Mutating a minibinder against the helicase C-terminal domain of SUPV3L1

The starting design is a 94-residue minibinder modelled with its second and third helices against the helicase C-terminal domain of human SUPV3L1, a mitochondrial ATP-dependent RNA helicase.

Target sequence: VLDHALESLDNLRPGDCIVCFSKNDIYSVSRQIEIRGLESAVIYGSLPPGTKLAQAKKFNDPNDPCKILVATDAIGMGLNLSIRRIIFYSLIKPSINEKGERELEPITTSQALQIAGRAGRFSSRFKEGEVTTMNHEDLSLLKEILKRPVDPIRAAGLHPTAEQIE

Starting design: MSRRSRRRRRRRRVRRMLLFVSLILKKLSKYEGEFSHEYDEEEGIVEVRDGNGNVIAVLKDSEEWYLNLMAKLNEKYNLSDEVFDELDEATAQV

Folding the sequences together gives this model.
């Protein structure tokens, strides 16, 4: 995790992906990027398949002026995305409580690791993935979330503890 | 590719666009009331209007129109994820 939050959309760099947990936020952030004269791709799970593919192709094309991705945490199942830096727009996600009611909770460590693991992909055109937050006040929370132990049964395919111990 | 073939591709693309716009607006009308849309072939645009006649989106047939439409609808109506899912699904069956 980087030591500095993004803090302003003016600090976006090619290969950045802003992760949102609502479609309303995705479209609002995309509009703010457009106002700044930048181009962004938008990807979320319920997009028509052709639209998803076109957005992924645009973002991945080094010759396309579109250098920014705005997406959900369920970005591009079956899509290869060349993401350099993950920026969590928020760490709070809707969930369902014991009464079946919707409420807002911090994302789990498993969710955060899964999203962060999409940055860099070590064999992509970028050497290392980077992870930060949009807002400075969320950065310390993200670092804390990533340090928490992960339930071994639920995270059988995710074993970050070896890297964290080293 | 010939000019005749390119015109035929454009007409097919626009027909699909108009179908999708119609399906999306029909689904949204369950929540926001009546909509209309009109294609201007000379300008290559689709105008989308609400029930009061206000233009809420202008979509070019030569550019990415799907995300532009969704962005404009969200700007006006502040759509929930549930509503977005229904709009996105309206076109998935075609």
């Amino acid at each position: 995790v980087l030591d500095h939050a993004l803090e302003s959309l003016d600090n976006l760099r090619p290969g950045d992906c802003i992760v949102c947990f609502s479609k309303n936020d995705i479209y609002s952030v995309s509009r703010q990027i457009e106002i700044r004269g930048l181009e962004s791709a938008v990807i979320y799970g319920s997009l028509p398949p052709g639209t998803k593919l076109a957005q992924a192709k645009k973002f991945n094309d080094p010759n396309d002026p579109c250098k920014i991705l705005v997406a959900t945490d369920a970005i591009g199942m079956g899509l290869n995305l060349s993401i350099r830096r993950i920026i969590f727009y928020s760490l709070i996600k809707p969930s369902i409580n014991e009464k079946g009611e919707r409420e807002l909770e911090p994302i789990t460590t498993s969710q955060a690791l899964q999203i962060a693991g999409r940055a860099g992909r070590f064999s992509s055109r970028f050497k290392e993935g980077e992870v930060t937050t949009m807002n400075h006040e969320d950065l310390s929370l993200l670092k804390e979330i990533l340090k928490r132990p992960v339930d071994p049964i639920r995270a059988a395919g995710l074993h970050p503890t070896a890297e964290q111990i080293e | 590719m010939s000019r005749r073939s390119r015109r035929r591709r454009r007409r097919r693309r626009v027909r699909r666009m108009l179908l999708f716009v119609s399906l999306i607006l029909k689904k949204l009308s369950k929540y926001e009331g009546e909509f209309s849309h009109e294609y201007d072939e000379e300008e290559g645009i689709v105008e989308v209007r609400d029930g009061n006649g206000n233009v809420i989106a202008v979509l070019k047939d030569s550019e990415e129109w799907y995300l532009n439409l969704m962005a404009k609808l969200n700007e006006k109506y502040n759509l929930s994820d549930e509503v977005f899912d229904e709009l996105d699904e309206a076109t998935a069956q075609v």

On binder helix 2, Tyr66 and Leu67 cover a patch around target Leu47, while Met70, Ala71 and Asn74 gather around target Tyr27 and Glu75 pairs with target Arg31. Helix 3 brings Asp81, Phe84, Asp85 and Asp88 up to target Lys23. All structures and outcomes here come from comparing computer predictions of the interface, not from measurement. Each candidate is made from, and compared with, the best design so far, called the template.

1. A71I, in binder helix 2, is predicted to bind far better. Alanine reaches only target Tyr27, whereas isoleucine also lies against Ser30 and Arg31. Nearby, binder Asn74 gains hydrogen bonds to target Ser28 and the Asn24 backbone. The larger side chain probably fills spare room and seats the two helices more snugly. This candidate becomes the template.

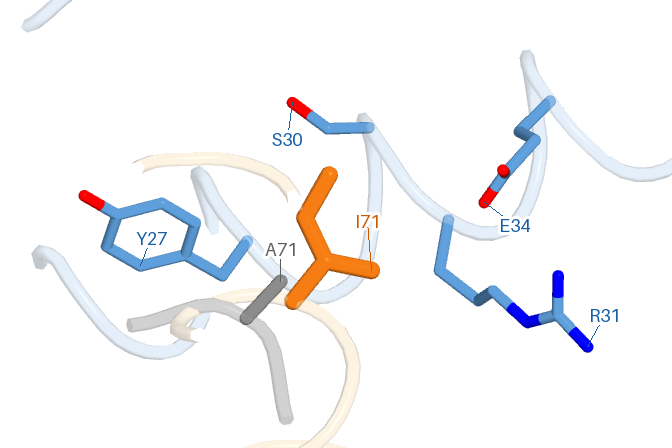
A71I, with the old side chain in gray, the new one in orange, and target Tyr27, Ser30, Arg31 and Glu34 in blue. Only one of the repeated predictions is pictured each time, with dashes for its possible hydrogen bonds; the discussion ignores those that don't recur across predictions.

2. E64S leaves predicted binding about the same. The glutamate, in a binder loop, only grazes target Thr51 and Gln55, and serine just brushes Thr51, so there seems little to lose or gain. Glu64 stays.

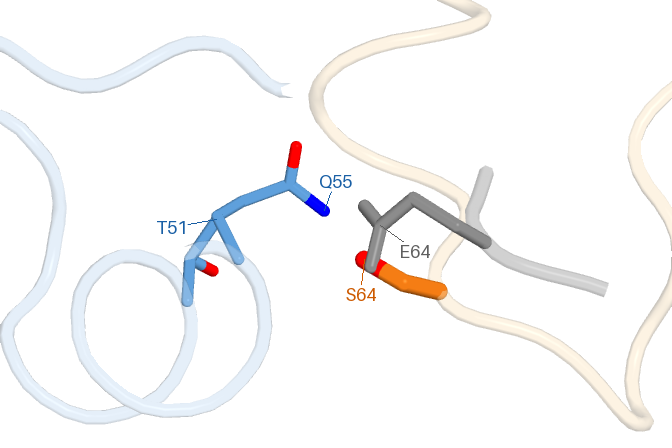
E64S beside target Thr51 and Gln55.

3. D88T, in helix 3, is computed to be neutral. Aspartate forms a salt bridge with target Lys23 and hydrogen bonds to Tyr44 and Ser46, all of which threonine gives up. Binder Asp81 picks up a salt bridge to Lys23, which may compensate. The template is unchanged.

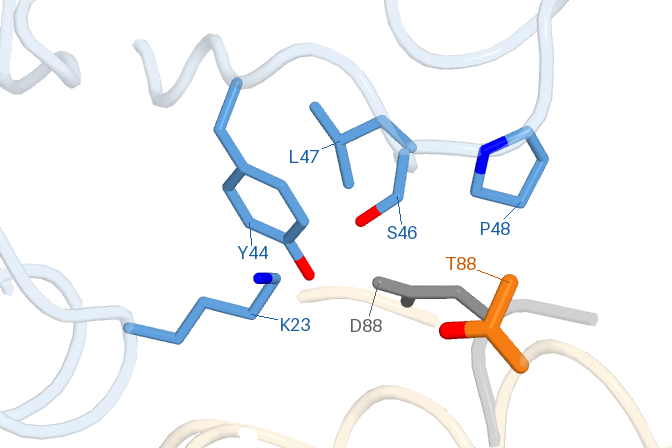
D88T with target Lys23, Tyr44, Ser46, Leu47 and Pro48.

4. With F84W, also in helix 3, the design is predicted to bind worse. Tryptophan keeps the packing on target Lys23 and Tyr27 and adds a hydrogen bond to Asn24. However, binder Leu67 loses touch with target Tyr27, and binder Ile71 with target Ser30, suggesting that the bigger ring disturbs the seating of helix 2. Phe84 is retained.

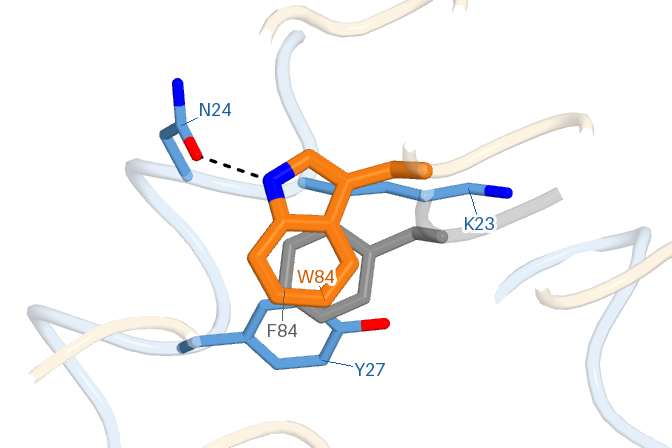
F84W next to target Lys23, Asn24 and Tyr27.

5. K60F, on the binder's third strand, is computed to be unfavorable and is dropped. Neither lysine nor phenylalanine touches the target consistently, so the contacts do not explain this result.

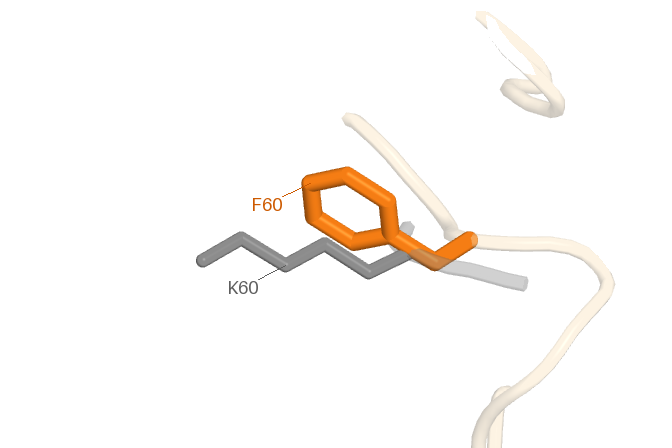
K60F, with no target residue near enough to be drawn.

6. The candidate carrying D81S is predicted to bind far worse. This helix 3 aspartate rests on target Ser22 and Lys23 and hydrogen bonds to the backbone of Lys23 and Asn24. Serine hardly reaches them, and binder Asn78 also loses its hydrogen bond to target Asn24. Backbone NH groups at the start of a helix, as here on the target, need acceptors, and serine is probably too short to serve. Asp81 stays.

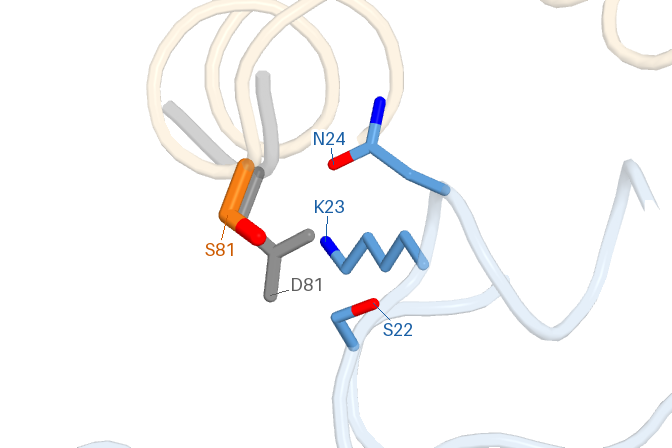
D81S alongside target Ser22, Lys23 and Asn24.

7. K72R and E75D, made together in helix 2, are computed to be favorable. Arg72 remains close to the like charge of target Arg31, as the lysine was, but adds a salt bridge to target Glu34. Asp75 keeps the glutamate's packing and salt bridge with Arg31. The added charge pair is a plausible reason, though neither mutation is tested alone. Both enter the template.

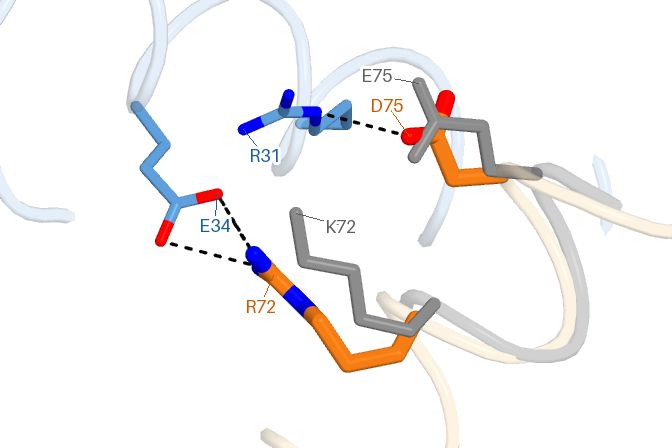
K72R and E75D with target Arg31 and Glu34.

8. Y66W, in helix 2, is predicted to bind worse. Tyrosine lies on target Leu47 and Pro48, while tryptophan shifts to Tyr44 and Leu47, and binder Asp88 loses its hold on Tyr44. Candidate 3 shed that hold at no evident cost, so an awkward fit of the bulky indole seems the likelier cause. The template keeps Tyr66.

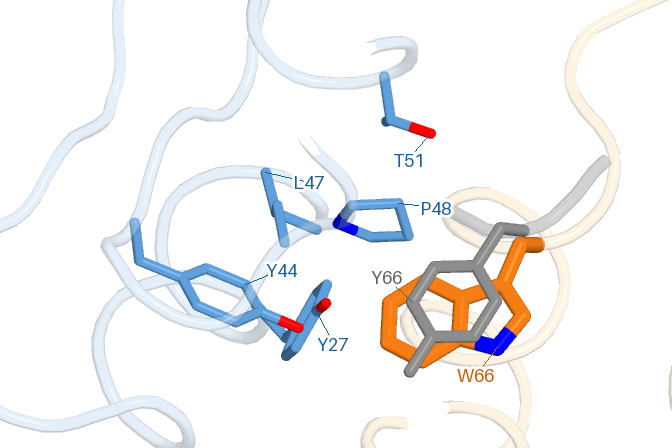
Y66W among target Tyr27, Tyr44, Leu47, Pro48 and Thr51.

9. Combining Y66F and N74F in helix 2 is computed to be unfavorable. Phe66 keeps the tyrosine's contacts with target Leu47 and Pro48. Phe74 lies against target Asn24, Tyr27 and Ser28 but cannot make the asparagine's hydrogen bonds, and binder Ile71 comes away from target Ser30 and Arg31. Losing that polar network may be the problem, although the pair does not isolate it. Neither mutation is kept.

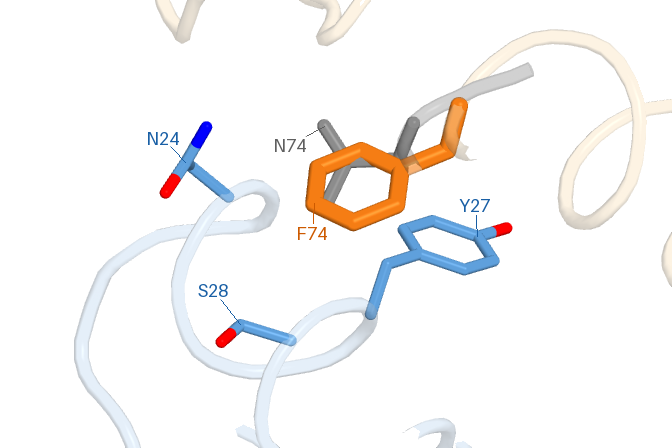
N74F against target Asn24, Tyr27 and Ser28.

10. M70L with D81Q makes little difference to predicted binding. Leucine sits on target Tyr27 as methionine did. Glutamine loses some of the aspartate's contacts but still hydrogen bonds to the backbone of target Lys23. Set beside D81S, this hints that reaching the backbone matters more than carrying a charge, with the caveat that two residues change here. The template stands.

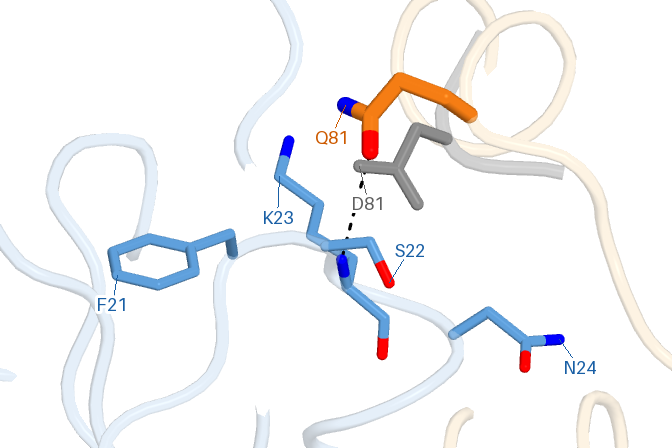
D81Q near target Phe21, Ser22, Lys23 and Asn24.

11. N78L, in the loop between binder helices 2 and 3, is predicted to bind worse. Asparagine hydrogen bonds to target Asn24, whereas leucine only skims it. The target amide probably needs a polar partner here, and Asn78 stays.

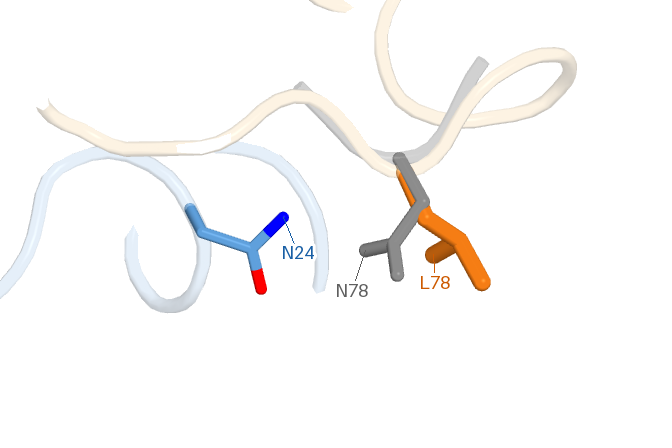
N78L beside target Asn24.

12. For Y66Q, computed binding is essentially unchanged. Glutamine gives up the ring's packing on target Leu47 and Pro48, while binder Glu64 gains a salt bridge to target Lys58 and binder Leu67 meets target Tyr44. These shifts may offset the loss, so an aromatic residue appears dispensable here. The mutation is not carried forward.

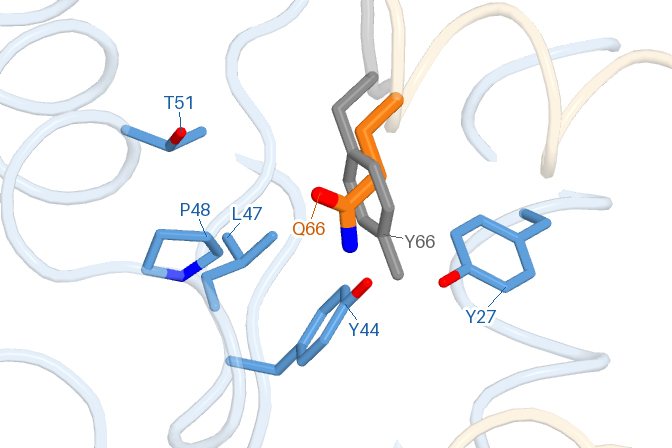
Y66Q with target Tyr27, Tyr44, Leu47, Pro48 and Thr51.

13. L67V, in helix 2, is predicted to bind slightly better. Leucine touches target Tyr27, Val42, Leu47, Thr51 and Gln55, and valine keeps only Val42 and Gln55. In exchange, binder Glu64 and Tyr66 settle against target Ala54 and Thr51 respectively, and binder Val94 makes a backbone hydrogen bond with target Gly50. The smaller side chain may let its neighbors approach more closely. Val67 joins the template.

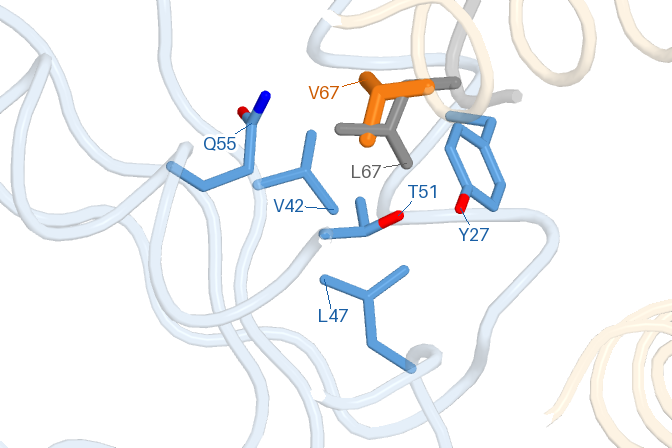
L67V among target Tyr27, Val42, Leu47, Thr51 and Gln55.

14. F84L comes out level with the template in predicted binding. Leucine covers target Lys23, Asn24 and Tyr27 just as phenylalanine does, which suggests that a moderately sized hydrophobic group is enough. Phe84 remains.

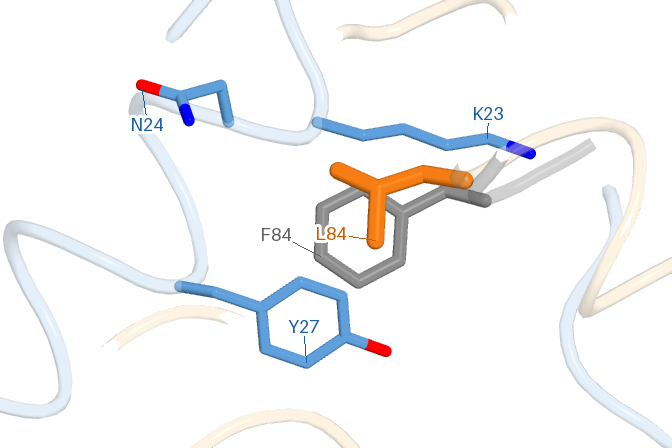
F84L next to target Lys23, Asn24 and Tyr27.

15. N68D and I71M, both in helix 2, are together computed to be neutral. Position 68 has no lasting target contact with either side chain. Methionine lets go of target Tyr27 but keeps Ser30 and Arg31, consistent with those being the useful contacts that alanine lacked. Neither mutation is adopted.

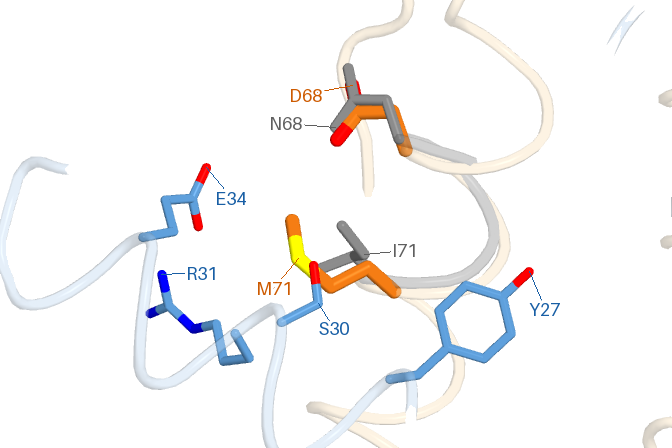
I71M and N68D with target Tyr27, Ser30, Arg31 and Glu34.

The best design overall is candidate 13, which carries L67V, A71I, K72R and E75D. It is predicted to bind far better than the start, and its interface is modelled with confidence.

Final design: MSRRSRRRRRRRRVRRMLLFVSLILKKLSKYEGEFSHEYDEEEGIVEVRDGNGNVIAVLKDSEEWYVNLMIRLNDKYNLSDEVFDELDEATAQV

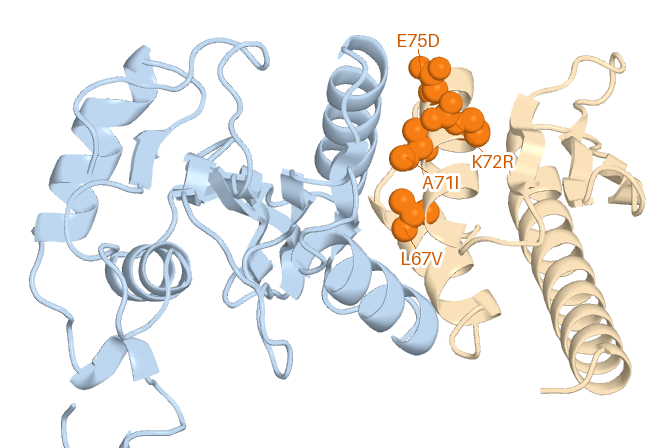
The whole final complex, with the target in pale blue, the binder in pale orange and the side chains that differ from the start as orange spheres.

Against this target, the predictions favor a binder helix fitted closely to target Tyr27, Ser30 and Arg31. The largest gain comes from a hydrophobic side chain larger than alanine at binder position 71, such as isoleucine. Beside it, Arg72 and Asp75 are favored as a pair, facing target Glu34 and Arg31. Valine has a slight edge over leucine at binder position 67, and either phenylalanine or leucine suits position 84.

Around target Lys23 and Asn24, the predictions favor hydrogen bonding: asparagine at binder position 78 and probably 74, and an acceptor at 81 long enough to reach the target backbone. They argue against shortening residue 81 to serine, making those asparagines hydrophobic, putting tryptophan at 66 or 84 and, for unclear reasons, placing phenylalanine at 60. Binder positions 64, 66 and 88 each tolerate a smaller polar residue, so a contact seen in the model is not always one the design depends on.